# Redesigning a minibinder for adenylate kinase

The target is adenylate kinase from Oscillatoriales.

Target sequence: MRLIFLGPFGTGKETQATILAEYWQLPYLALGDILRQAIAQETFLGLKAQSFMKQGKLVPDTLFIELLRQRLNQSDARRGWVLDGFPRNLSQAQALEQLLQEIGQRYDWVINFEVSLNTLLKRMLGQGDQNYTQPKLAQRLEVYPKQTAPINLIEFYQSRHCLKTIDGNLSVPVVTSSLQELLDLQVAV

Starting binder: MKRKKIVEDPEELEALRLQIKIAALYYSNAPSDEDADRYFQIFRRLLENLDPDEAEEFMIGLYS

In silico complex, binder last:
Amino acid sequence: MRLIFLGPFGTGKETQATILAEYWQLPYLALGDILRQAIAQETFLGLKAQSFMKQGKLVPDTLFIELLRQRLNQSDARRGWVLDGFPRNLSQAQALEQLLQEIGQRYDWVINFEVSLNTLLKRMLGQGDQNYTQPKLAQRLEVYPKQTAPINLIEFYQSRHCLKTIDGNLSVPVVTSSLQELLDLQVAV
Amino acid sequence: MKRKKIVEDPEELEALRLQIKIAALYYSNAPSDEDADRYFQIFRRLLENLDPDEAEEFMIGLYS
């Protein structure tokens, strides 16, 4: 099984991706963790990516593709994987498609987490968010759409008949049950 | 990245971290590349007032 998770941090995708990775005994591949590990190990790619971040720049997609190429070619990833944090836009999705073709792999499903920004803010602030008195940035996003990924990225995967959408506003057990049904998993007792 | 002043006061530092997290969410939820670029620049400028090692962790966090 090879799964791609879409959505920003705080959507609950990391929790669900970890659960599914453990269920199938597959590596959970978070792009941030791959990057952090490469930096800590002082690899050429890790230090090059760190240099961009120290300049206040986004890491180029070409570096991420090479980090993913190295990671996906490891023996523990041959049986499958759960990928999180990449792609985040259409250009990255197209680059990932090309990478997978080059290494003879194909993903099975793309799991899209829809979470309202208000839910994400509440989760980030917790129940004690009374200390948070209205940063100007939060006011502008209160009317943001429910969608948590770019529409052209969603359409790209919809056209491939591999997109499954999850309501990430729901509780962890409910979201887990929804995923188990969508993926036809055996329910644990 | 140019550092203007590193925030050291615990209350100001907590407020700064919250603003950084909010800017990262706005970047991640931006409906267009133009909005994403704008929120990234806000995020980056906020990081200039943070300890460089902690700022790097926030940069890595954008890829979660």
């Amino acid at each position: 099984m090879r799964l791609i998770f879409l959505g920003p941090f705080g959507t609950g995708k990391e929790t669900q991706a970890t659960i599914l990775a453990e269920y199938w005994q597959l590596p959970y591949l978070a792009l941030g963790d791959i990057l952090r590990q490469a930096i800590a190990q002082e690899t050429f790619l890790g230090l090059k990516a760190q240099s961009f971040m120290k300049q206040g720049k986004l890491v180029p997609d070409t570096l991420f593709i090479e980090l993913l190429r190295q990671r996906l070619n490891q023996s523990d990833a041959r049986r499958g994987w759960v990928l999180d944090g990449f792609p985040r836009n259409l250009s990255q999705a197209q680059a990932l498609e090309q990478l997978l073709q080059e290494i003879g792999q194909r993903y099975d499903w793309v799991i899209n987490f829809e979470v309202s920004l208000n839910t994400l803010l509440k989760r980030m602030l917790g129940q004690g968010d009374q200390n948070y008195t209205q940063p100007k940035l939060a006011q502008r996003l209160e009317v943001y759409p429910k969608q948590t990924a770019p529409i052209n990225l969603i359409e790209f995967y919809q056209s491939r008949h591999c997109l499954k959408t999850i309501d990430g506003n729901l509780s962890v057990p409910v979201v887990t049950s929804s995923l188990q049904e969508l993926l036809d998993l055996q329910v644990a007792v | 990245m140019k550092r203007k002043k590193i925030v050291e006061d615990p209350e100001e530092l907590e407020a700064l971290r919250l603003q950084i997290k909010i800017a990262a969410l706005y970047y991640s939820n931006a409906p267009s590349d133009e909005d994403a670029d704008r929120y990234f620049q806000i995020f980056r400028r906020l990081l200039e007032n943070l300890d460089p090692d902690e700022a790097e962790e926030f940069m890595i966090g954008l890829y979660s």

All structures and binding effects here are computed estimates that experiments would have to confirm.

## Step 1

Binder Leu25 touches target Phe9, Leu117, Leu120 and Met124, while binder Glu56 hydrogen-bonds to target Gln50. What do L25F and E56D do?

Result: Predicted affinity decreases, so the starting binder remains the working design. Phe25 shifts to target Pro8, Leu120 and Gln147, and Asp56 loses the hydrogen bond. The ring may fit poorly, or aspartate may be too short.

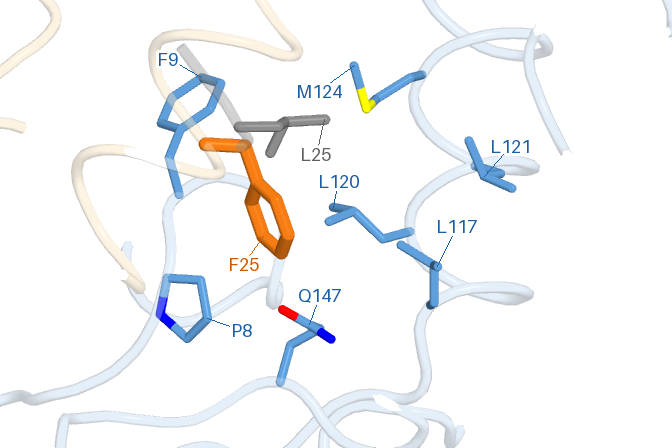
L25F near target Phe9, Leu120 and Gln147, with the old side chain gray, the new one orange and target residues blue. In every panel, a dashed line is a polar contact in that particular model; the description keeps to bonds found in a majority of the models.

## Step 2

Binder Ser28 touches target Pro8 and hydrogen-bonds to Arg88. Binder Tyr63 lies among target Leu31, Leu35, Val59 and Phe64. How do S28Y and Y63W fare?

Result: The pair comes out ahead and is kept. Tyr28 rests against target Pro8 and Arg88. Trp63 gives up a hydrogen bond to the target's Val59 backbone but reaches Arg88 and Gln92. Broader packing may outweigh the lost hydrogen bonds.

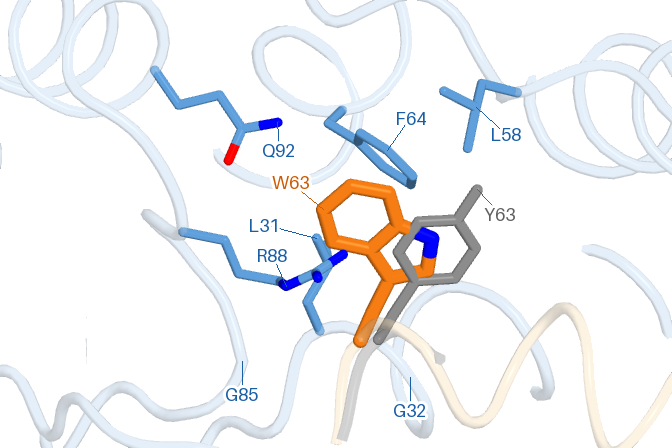
Y63W among target Leu31, Phe64, Arg88 and Gln92.

## Step 3

In the binder's first helix, Gln19 grazes target Leu137 and Ala23 has no consistent target partner. What follows from Q19Y and A23V?

Result: The variant is inferior by the score and is dropped. Neither new residue steadily meets the target, so contacts do not explain the loss.

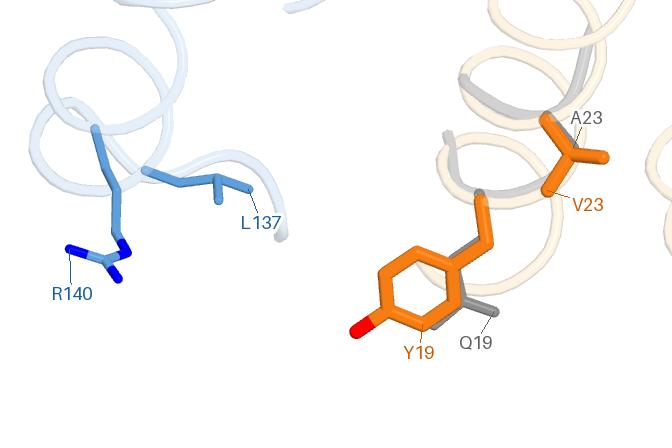
Q19Y and A23V, shown with target Leu137 and Arg140.

## Step 4

Binder Arg44 touches target Gly56. Binder Trp63 meets target Leu31, Phe64, Arg88 and Gln92, and shares a backbone hydrogen bond with Gly32. What about R44K and W63P?

Result: They are predicted to impair binding and are discarded. Lys44 hydrogen-bonds to the target's Gly56 backbone, but Pro63 only brushes Arg88. Proline is the likelier cause, lacking both an aromatic surface and a backbone NH.

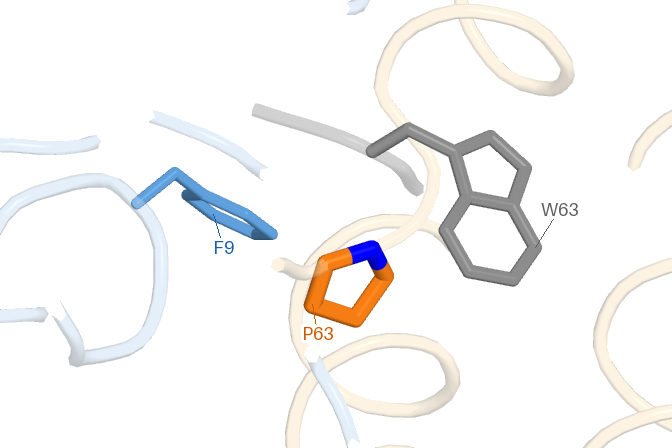
W63P with target Phe9, the old binder overlaid on the new pose.

## Step 5

Binder Tyr28 leans on target Pro8 and Arg88, and binder Glu56 hydrogen-bonds to target Gln50. How do Y28L and E56Q compare?

Result: Predicted affinity is about the same, and the working design stands. Leu28 keeps both partners and adds target Phe9, while Gln56 keeps the bond and adds target Met53. Each appears to cover its predecessor's role.

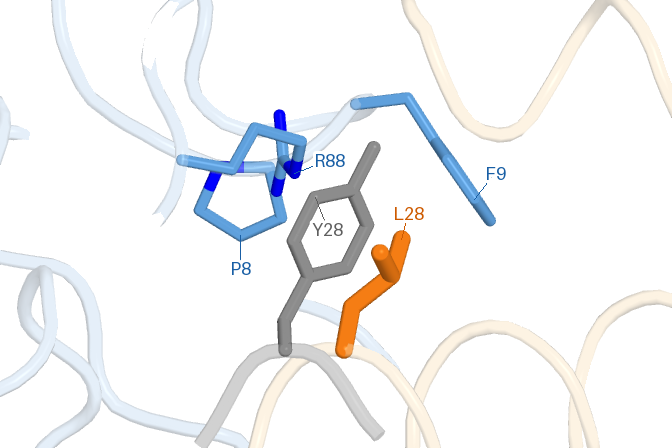
Y28L beside target Pro8, Phe9 and Arg88.

## Step 6

Binder Leu25 sits among target Pro8, Phe9, Leu120 and Met124, and the backbone of binder Leu62 hydrogen-bonds to target Arg88. What happens with L25Y and L62I?

Result: Predicted affinity is far lower, and neither is kept. Tyr25 gains target Leu117 but loses Phe9 and Met124, while Ile62 loses the backbone bond. As in step 1, a ring at 25 may fit less well than leucine, and isoleucine's branching may also disturb its helix.

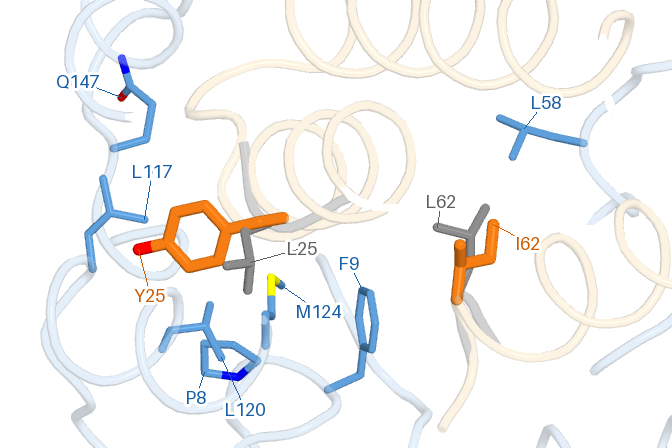
L25Y and L62I with target Phe9, Leu58, Leu120 and Met124.

## Step 7

Binder Ala24 touches target Phe9, and the binder's terminal Ser64 bonds through its backbone to target Lys13. Where do A24L and S64N lead?

Result: The variant comes out behind in the prediction and is set aside. Both contacts persist and Asn64 adds a hydrogen bond to the target's Gly32 backbone, but binder Ile60 loses target Leu35. Extra bulk at either site may shift the fit.

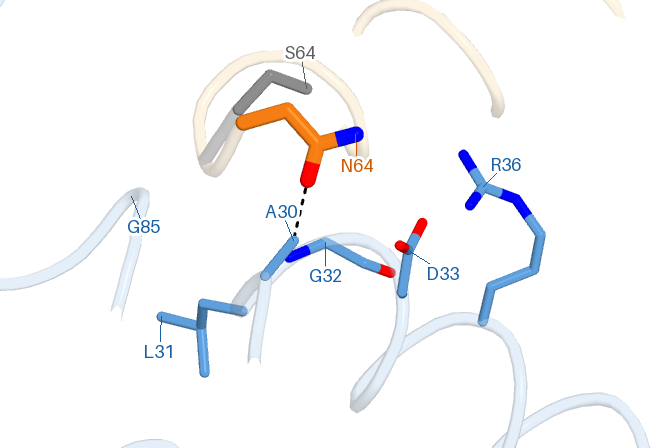
S64N near target Gly32, Asp33 and Arg36.

## Step 8

Binder Tyr27 touches target Leu58, while binder Trp63 spans target Leu31, Phe64, Arg88 and Gln92. What is the effect of Y27F and W63Y?

Result: The prediction is roughly level, so the working design stays. Phe27 adds target Arg88. Tyr63 trades target Arg88 and Gln92 for Leu35 and a hydrogen bond to the Val59 backbone, suggesting that either ring suits this pocket.

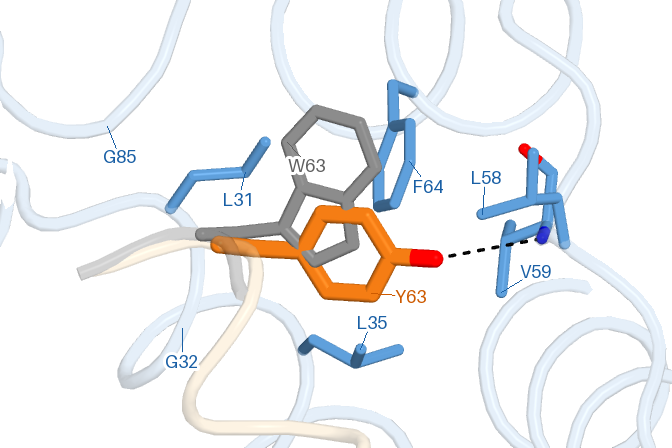
W63Y among target Leu31, Leu35, Val59 and Phe64.

## Step 9

Binder Leu18 contacts target Met124, Leu125 and Leu137, and binder Glu56 hydrogen-bonds to target Gln50. What do L18H and E56L bring?

Result: Predicted affinity increases, and both enter the working design. His18 retains only target Leu125, while Leu56 lies along target Gln50, Met53 and Lys54. Leucine may suit the nonpolar stretches of those side chains. The binder's first helix also gains contacts with target Leu117 and Leu125, so either change could be responsible.

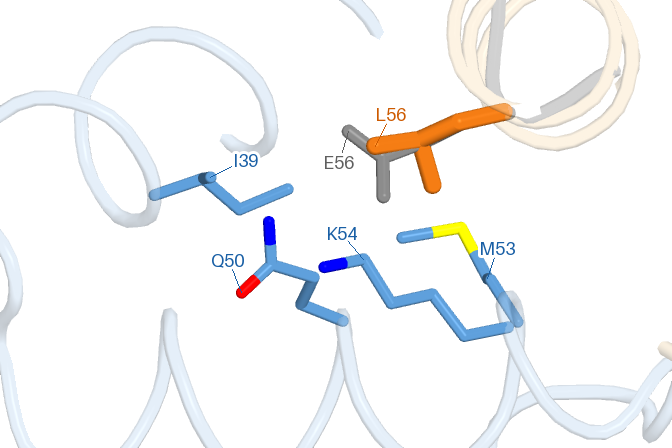
E56L beside target Gln50, Met53 and Lys54.

## Step 10

Binder Ala24 faces target Phe9, and binder Arg44 rests on target Gly56. How do A24I and R44K perform?

Result: They are predicted to impair binding greatly and are dropped. Both keep their partners, but binder Leu25 loses target Leu117 and binder Phe40 loses target Lys57. Crowding at 24 would fit step 7, although Lys44 also appears in the loss at step 4.

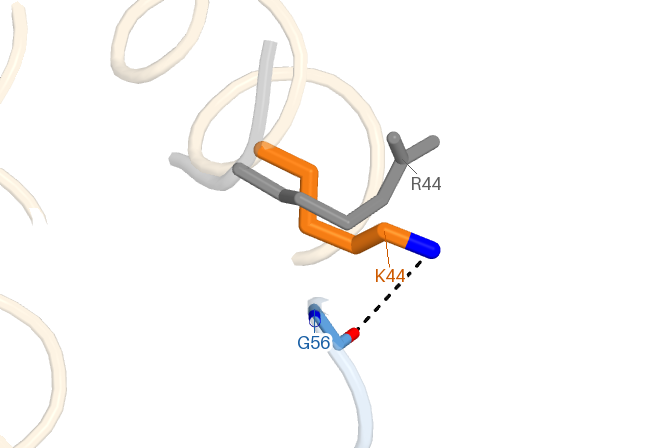
R44K next to target Gly56.

## Step 11

Binder Asn29 hydrogen-bonds to the target's Thr148 backbone, and binder Trp63 fills the pocket at target Leu31, Leu35 and Phe64. What comes of N29T and W63Y?

Result: The score is essentially unchanged, and neither is adopted. Thr29 touches target Pro8 instead, and Tyr63 again bonds to the target's Val59 backbone. The asparagine's hydrogen bond seems dispensable.

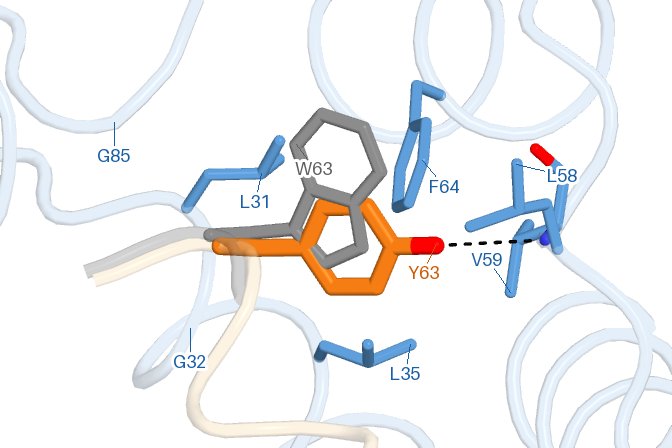
W63Y with target Gly32, Leu35, Val59 and Phe64.

## Step 12

Binder Tyr28 now hydrogen-bonds to the target's Gly7 backbone and touches Pro8, Arg88 and Thr148. Binder Trp63 occupies the same pocket as before. What if Y28A accompanies W63Y?

Result: Predicted affinity is lower, and the working design is retained. Ala28 reaches only target Phe9, while Tyr63 makes its usual contacts. Since W63Y is tolerated in steps 8 and 11, the lost bulk at 28 is the likelier cause.

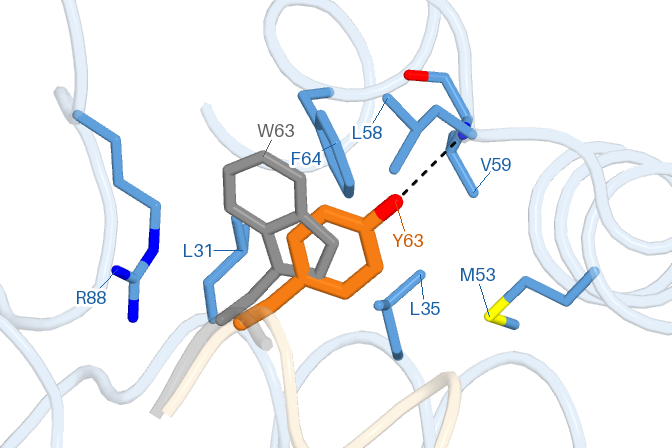
W63Y near target Leu31, Val59, Phe64 and Arg88.

## Step 13

Binder Tyr26 lies against target Leu117 and Leu141, and binder Asn29 bonds to the target's Thr148 backbone. How do Y26E and N29M fare?

Result: This variant is superior by the score and becomes the working design. Glu26 forms a salt bridge with target Arg140 and still touches Leu141. Met29 meets target Tyr144, which also gains a hydrogen bond from binder Tyr39. Both charge pairing and methionine's packing against the ring may contribute.

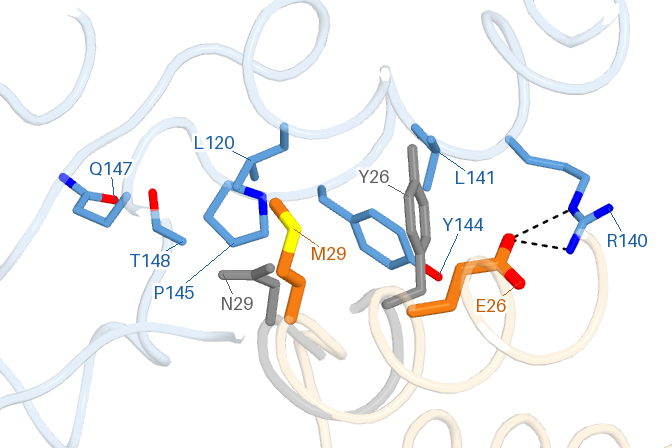
Y26E and N29M with target Arg140, Leu141 and Tyr144.

## Step 14

Binder Arg3 makes no lasting target contact, while Phe40, in the binder's second helix, covers target Gly56, Lys57 and Leu58. What do R3L and F40A do?

Result: The pair comes out far behind in the prediction and is discarded. Leu3 stays off the interface, and Ala40 only skims target Leu58. Removing the ring from this target loop probably accounts for the loss.

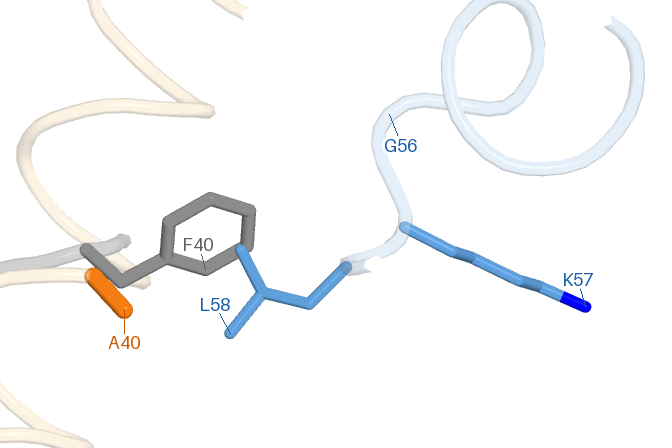
F40A beside target Gly56, Lys57 and Leu58.

## Step 15

Binder Tyr28 contacts target Gly7, Pro8, Arg88 and Ala149, and Ala30, in a binder loop, grazes target Tyr144. What about Y28M and A30S?

Result: Predicted affinity hardly moves, and the working design stands. Met28 touches target Pro8, Phe9 and Arg88, and Ser30 brushes target Pro150. As in step 5, a sizeable nonpolar side chain seems able to replace the ring.

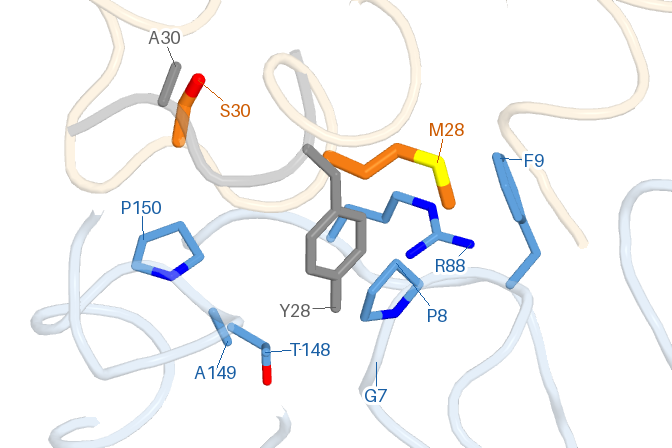
Y28M and A30S with target Pro8, Phe9, Arg88 and Pro150.

## The final design

The best design comes from step 13 and carries L18H, Y26E, S28Y, N29M, E56L and Y63W. Its predicted affinity is far higher than the starting binder's, and its interface is modelled with confidence.

Final binder: MKRKKIVEDPEELEALRHQIKIAALEYYMAPSDEDADRYFQIFRRLLENLDPDEALEFMIGLWS

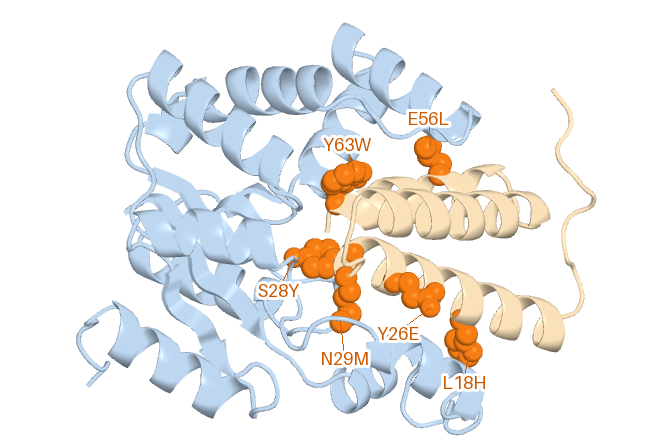
The final complex, with the target pale blue, the binder pale orange and the changed side chains as orange spheres.

## What does this target want from a binder?

Because the changes come in pairs, preferences at single positions are inferences. In the binder's first helix, the predictions favor leucine at 25, against target Leu120 and Met124, and tyrosine, leucine or methionine at 28, against target Pro8 and Arg88. They also favor glutamate at 26 together with methionine at 29, facing target Arg140 and Tyr144.

In the other helices, they favor phenylalanine at 40, over the target's Gly56 to Leu58 loop, and tryptophan or tyrosine at 63, beside target Leu31 and Phe64. Leucine at 56, along target Met53, is favored in combination with histidine at 18.

The predictions argue against aromatic rings at binder position 25, alanine at 28 or 40, and proline at 63. Less certainly, they disfavor bulk at 24 and lysine at 44.